Student: The target is a YCII-related domain-containing protein from Siphonobacter: MQYYIQAYDFTDENALIRRMQARPAHLQRMRELKQAGHFIMGGAILSDAGAMIGSVIIMDFPEEFMLMKWLETEPYLLEKVWDRIEIKPFRQAEV

The starting nanobody, numbered sequentially, is: QVQLVESGGGLVQAGGSLRLSCAVSGRISGRSFMGWFRQAPGKEREFVATIARQSDLKLYADSVKGRFTISRDTAKNMVFLQMNSLKIEDTALYYCAVLPDIRNFRYYDESKYKYWGQGTQVTVSS

Structure prediction before any mutation:
Amino acid sequence: MQYYIQAYDFTDENALIRRMQARPAHLQRMRELKQAGHFIMGGAILSDAGAMIGSVIIMDFPEEFMLMKWLETEPYLLEKVWDRIEIKPFRQAEV
Amino acid sequence: QVQLVESGGGLVQAGGSLRLSCAVSGRISGRSFMGWFRQAPGKEREFVATIARQSDLKLYADSVKGRFTISRDTAKNMVFLQMNSLKIEDTALYYCAVLPDIRNFRYYDESKYKYWGQGTQVTVSS
Repeated sequence: MQYYIQAYDFTDENALIRRMQARPAHLQRMRELKQAGHFIMGGAILSDAGAMIGSVIIMDFPEEFMLMKWLETEPYLLEKVWDRIEIKPFRQAEV
Repeated sequence: QVQLVESGGGLVQAGGSLRLSCAVSGRISGRSFMGWFRQAPGKEREFVATIARQSDLKLYADSVKGRFTISRDTAKNMVFLQMNSLKIEDTALYYCAVLPDIRNFRYYDESKYKYWGQGTQVTVSS
């Protein structure tokens, strides 16, 4: 099952600093998930000024509990980068 | 019908420990969070900790991180809060609560938690 994850960051004055500090670990985790066949695509949501303010990620897991296992170690969740998170079932269009 | 019953509150000296328990009766989704909030006299209710029902995803308020540990027993449908190194500021009525679906959540936002217990009092003295 594919999952669509949309998250927006906290908006306090230190939110972007926390994101930049956690980002190397986040990207490393994404590379591991890609090698395991789970990470399909993702990236930062940008403000009009080009600052990172959130994330969109498409994951592919056989079972929902594996998504929850990923979140246990997700640096952006654990280091208070993501404020709010939406998760939906997703079907990638064939084009 | 979902019901939550807290226990384990009491009077403890600063630096001491307490363990809170919450029994959840009724059916809750595997996608839920089970968590703890607290309310000190004259203050707004605040988030303490939450744990996912299907995994060991645990999230803490900054004020308790490293001192409190949330855990669960899924077979008994219970959630626990181990509180160590207690401070006078931890004095509050502690509520167990359930967020029924993780698909759209702010884990610290009490408005996302649908089911609530009556609370158990924790009093920390000097």

Tutor: All structures and outcomes here come from computational predictions, not measurements.

Student: What do the binder edits K58V and F105R do?

Tutor: Lys58 in CDR2 grazes target Leu78, while Phe105 in CDR3 packs against target Ile85 and shares a backbone hydrogen bond with it. The pair is predicted to destabilize the complex severely, leaving no reliable pose. Arginine may suit that greasy contact poorly, but the edits aren't separated.

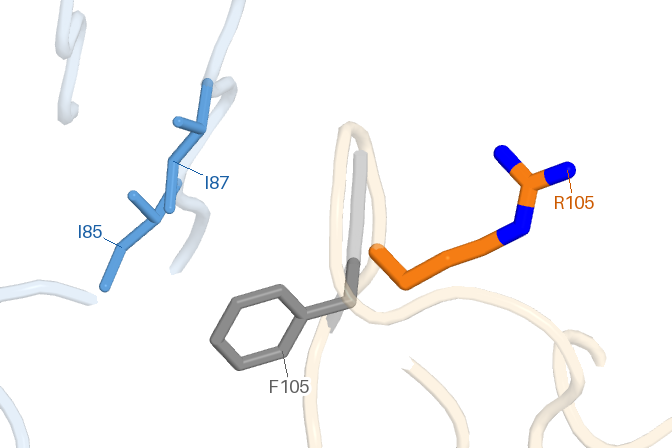
F105R near target Ile85 and Ile87, with the old side chain gray, the new one orange and target residues blue. Dashes in these pictures mark polar contacts in a single prediction; the text follows the consensus of the predictions, so the two can differ.

Student: CDR3's Tyr107 rests on target Leu77 and hydrogen-bonds to target Lys80. What about Y107E?

Tutor: It ranks far worse, with no trustworthy placement. Glutamate could pair with lysine, but probably cannot replace the ring against leucine.

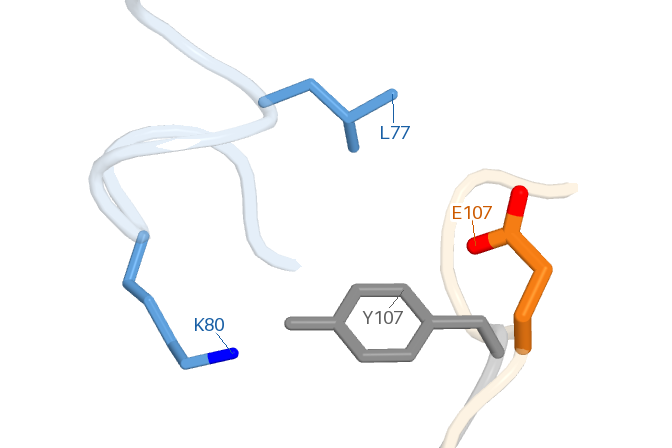
Y107E, overlaid on the earlier pose, near target Leu77 and Lys80.

Student: And F105W with R106M?

Tutor: Beside Phe105, the binder's Arg106 lies against target Asp83 and Arg84, forming a salt bridge with the aspartate despite the like charge nearby. Binding is predicted to diminish sharply, and the pose is uncertain. Methionine cannot make that bridge, and tryptophan may be too bulky.

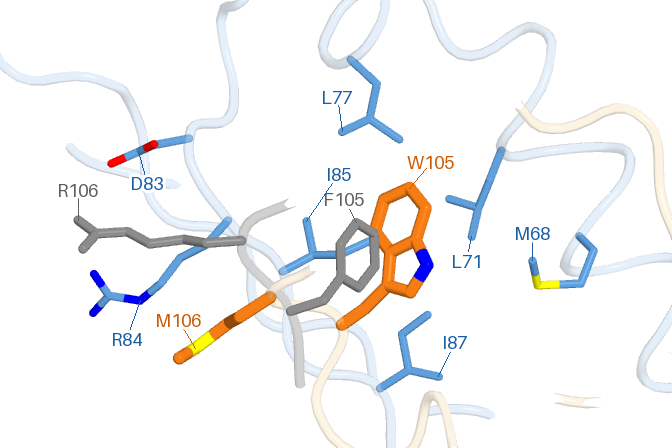
F105W and R106M near target Leu77, Asp83, Arg84 and Ile85.

Student: What about R103G, N104Y and Y108H, all in CDR3?

Tutor: Arg103 packs on target Ile87 and bonds to its backbone. Asn104 skims target Ile85 and Glu86, while Tyr108 meets target Phe10 and hydrogen-bonds to target Asp83. The trio is predicted to improve binding greatly and becomes the working design. Gly103 keeps the backbone bond, Tyr104 lies against target Arg84 and Glu86, and His108 retains the Phe10 contact and Asp83 bond. Tyrosine's broader surface may help, though no edit earns individual credit.

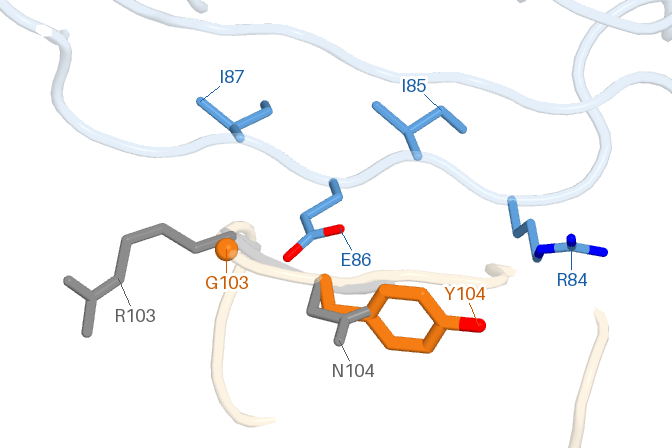
R103G and N104Y near target Arg84, Ile85, Glu86 and Ile87.

Student: How does K58L fare, given the lysine's faint contact with target Leu78?

Tutor: I expect a weaker binder. Leucine comes no closer, and the salt bridge from framework Asp62 to target Lys80 disappears. Binder Asp56 also approaches the like-charged target Glu72, so the cost may be indirect.

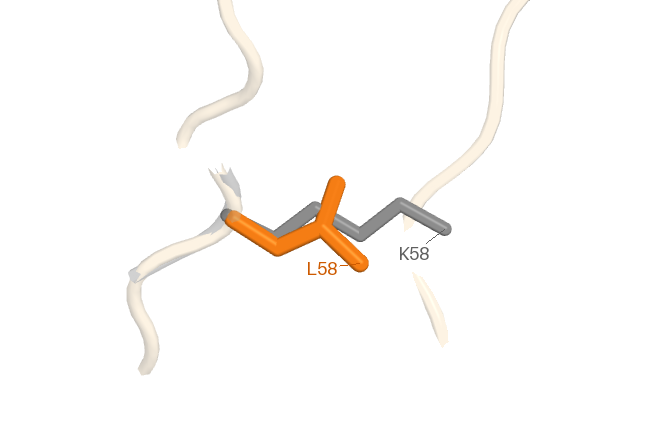
K58L, with no target residue close enough to draw.

Student: Suppose we combine D56G, I102V and Y104S.

Tutor: CDR2's Asp56 has a hydrogen bond to target Glu72 involving the backbone. CDR3's Ile102 touches target Glu64 and Met68, and Tyr104 covers target Arg84 and Glu86. This design ranks far worse and has no dependable pose. All three side chains shrink, plausibly removing too much contact surface.

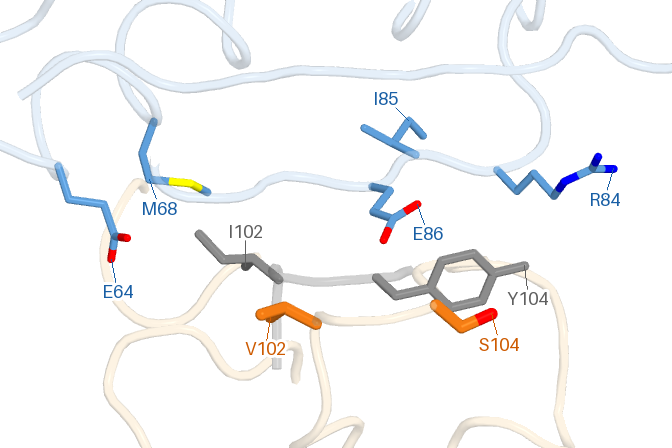
I102V and Y104S, overlaid on the earlier pose, near target Glu64, Met68, Arg84 and Glu86.

Student: CDR1's Arg31 forms a salt bridge with target Glu64, and Phe105 sits on target Ile85. What of R31Y with F105V?

Tutor: They are predicted to impair binding badly, with no clear docking arrangement. Tyrosine lacks the charge and valine the reach, so either could be responsible.

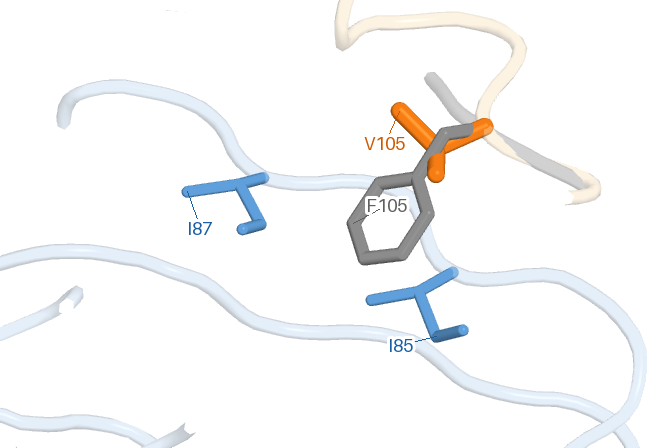
F105V, overlaid on the earlier pose, near target Ile85 and Ile87.

Student: What happens with L57M and G103N?

Tutor: CDR2's Leu57 nestles against target Leu71, Glu72 and Leu77, and Gly103 bonds to the backbone of target Ile87. A much weaker binder is expected. Both replacements keep those contacts, although Tyr104 leaves target Arg84. The contacts don't explain so large a drop.

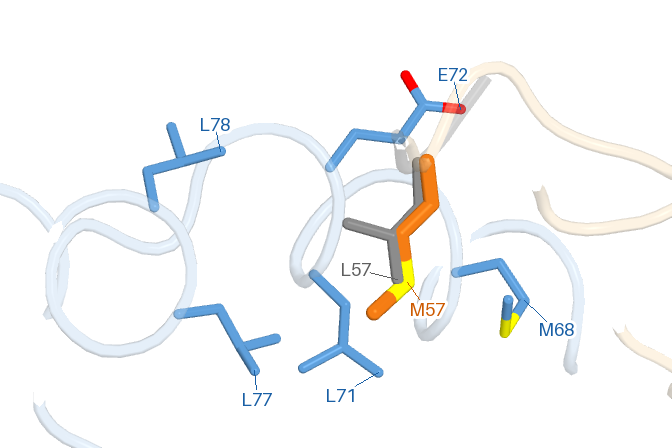
L57M near target Leu71, Glu72 and Leu77.

Student: How about Q54Y with H108N?

Tutor: CDR2's Gln54 has no consistent partner, whereas His108 engages target Phe10 and Asp83. The design ranks far worse. Tyr54 gains a hydrogen bond to target Glu64 and contact with target Met68, but Asn108 only brushes its partners. Losing the ring and its hydrogen bond may outweigh those gains.

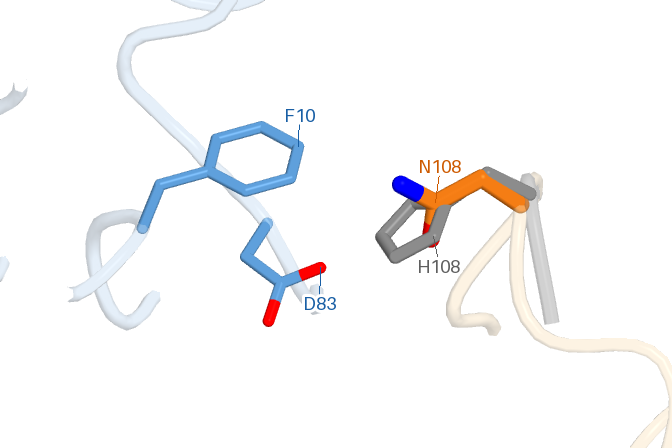
H108N near target Phe10 and Asp83.

Student: And I28T, A52L and H108Y together?

Tutor: CDR1's Ile28 makes no lasting contact, CDR2's Ala52 grazes target Met68, and His108 meets target Phe10 and Asp83. The combination is predicted to diminish binding. Thr28 stays unengaged, Leu52 packs against Met68, and Tyr108 keeps both partners, while binder Leu57 slips off target Leu77. These contacts identify no clear culprit.

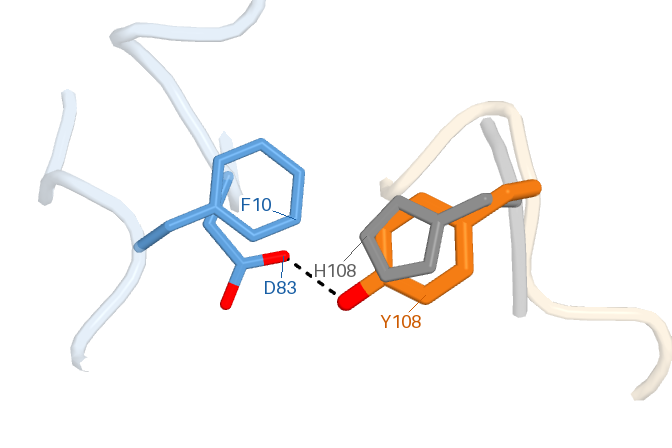
H108Y near target Phe10 and Asp83.

Student: What do S55N, D56E and Y104W do?

Tutor: CDR2's Ser55 touches target Met68 and Glu72, Asp56 bonds to that glutamate, and Tyr104 spans target Arg84 and Glu86. Strong destabilization is predicted. Asn55 adds hydrogen bonds to Glu72 and the Met68 backbone, and Glu56 keeps its bond. However, Trp104 retains only Glu86, and binder Asp62 loses its bridge to target Lys80. The larger residues may shift the fit.

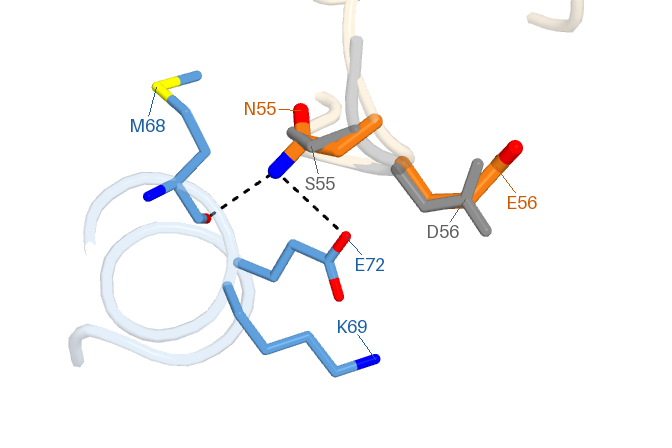
S55N and D56E near target Met68, Lys69 and Glu72.

Student: Ala52 hardly reaches target Met68. What does A52L do alone?

Tutor: It is predicted to stabilize the complex and joins the working design. Leucine packs against the methionine, probably filling a hydrophobic gap. Binder Arg31 also reaches Met68, and binder Leu59 reaches target Leu78, though Tyr104 leaves target Arg84. This suggests that I28T, H108Y or both caused the earlier trio's setback.

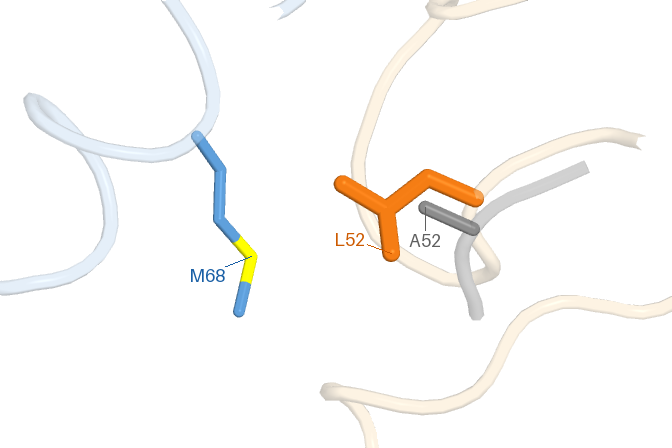
A52L near target Met68.

Student: What about L57Y with I102M?

Tutor: Leu57 now rests on target Leu71 and Glu72, while Ile102 only skims target Leu67, Met68, Leu71 and Ile87. The pair ranks far worse. Tyr57 adds target Leu77, and Met102 meets target Glu64 and Met68, but binder Leu59 loses target Leu77 and Leu78. The tyrosine may crowd out its neighbor.

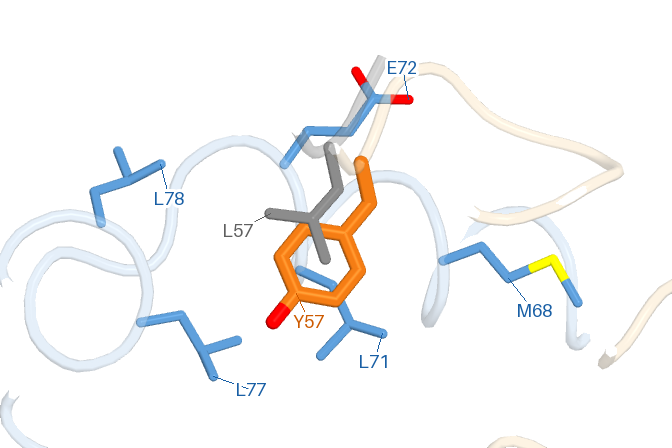
L57Y near target Leu71, Glu72, Leu77 and Leu78.

Student: CDR2's Leu59 covers those two target leucines, and Phe105 holds target Ile85. How do L59A and F105L fare?

Tutor: They are predicted to impair binding severely, and no convincing pose emerges. Trimming both hydrophobic side chains probably leaves too little to grip this patch.

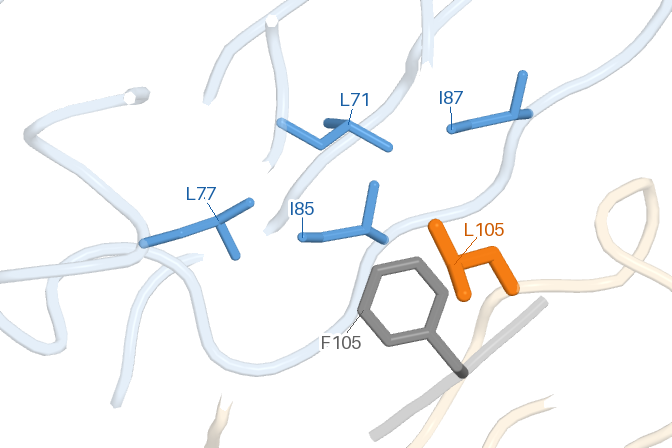
F105L near target Leu71, Leu77, Ile85 and Ile87.

Student: What if F105K alone replaces the ring against target Ile85?

Tutor: Expect a far weaker binder, without a reliable pose. Burying a charge among the target's nonpolar side chains is likely costly, which fits the earlier arginine result.

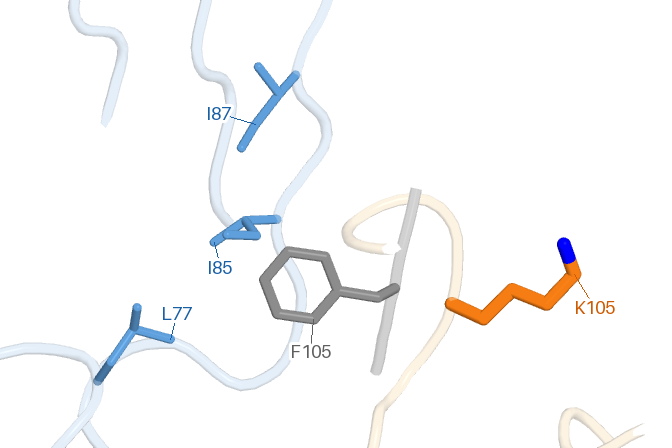
F105K near target Leu77, Ile85 and Ile87.

Student: And F105L alone, at that same contact?

Tutor: It ranks worse, though less drastically. Leucine preserves the packing and backbone bond with target Ile85, and Tyr104 gains hydrogen bonds to target Glu86 and Lys88. Phenylalanine presumably fills the space better. The milder drop suggests that L59A contributed to the earlier, larger one.

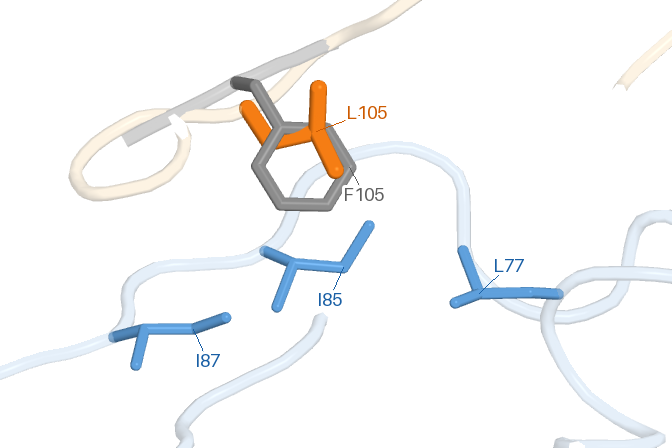
F105L near target Leu77, Ile85 and Ile87.

Student: Gln54 and Ile102 both touch target Met68 only lightly. What do Q54G and I102M do?

Tutor: Together they are predicted to boost binding, and both enter the working design. Gly54 remains peripheral, Met102 settles against Met68 as binder Arg31 leaves it, and Phe105 gains target Leu77. Flexible methionine may fit more snugly, though neither edit is isolated. This also casts suspicion on L57Y in the earlier pairing.

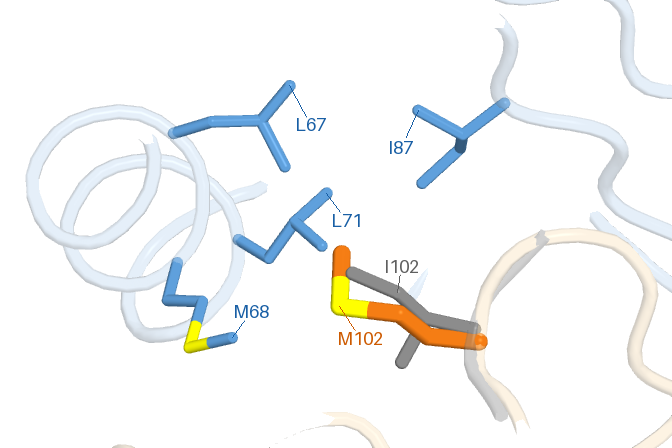
I102M near target Leu67, Met68, Leu71 and Ile87.

Student: Which design is best overall?

Tutor: This one, carrying A52L, Q54G, I102M, R103G, N104Y and Y108H, ranks far better than the start and has a confidently predicted interface: QVQLVESGGGLVQAGGSLRLSCAVSGRISGRSFMGWFRQAPGKEREFVATILRGSDLKLYADSVKGRFTISRDTAKNMVFLQMNSLKIEDTALYYCAVLPDMGYFRYHDESKYKYWGQGTQVTVSS

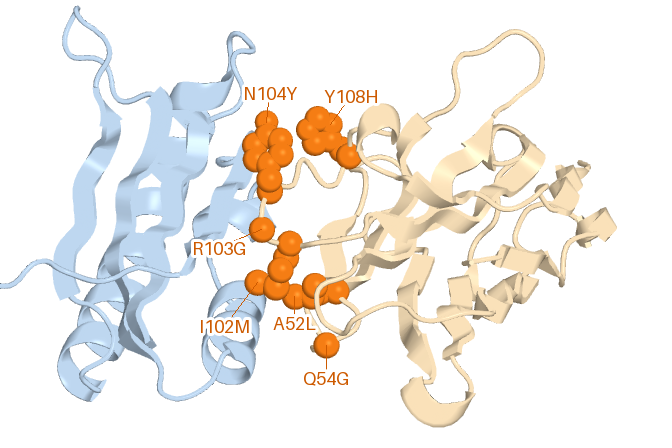
The final complex, target pale blue and binder pale orange, with changed side chains as orange spheres.

Student: So what does this target want from a binder?

Tutor: The predictions favor hydrophobic cover for its helices: binder Leu52 and Met102 on Met68, Leu57 on Leu71, and Leu59 on Leu77 and Leu78. Along the target's strand, they favor backbone pairing from binder Gly103 and Phe105 to Ile87 and Ile85, with Tyr104 over Glu86 and His108 meeting Phe10 and Asp83. Salt bridges from binder Arg31, Asp62 and Arg106 to target Glu64, Lys80 and Asp83 complete the interface.

They argue for keeping binder Phe105, Tyr107 and Lys58, and against lysine at 105 or glutamate at 107. Evidence against bulk at 57 or trimming at 59 is less direct, coming from combined edits. Close nonpolar packing appears more useful here than extra hydrogen bonds, which repeatedly turn up in lower-ranked designs.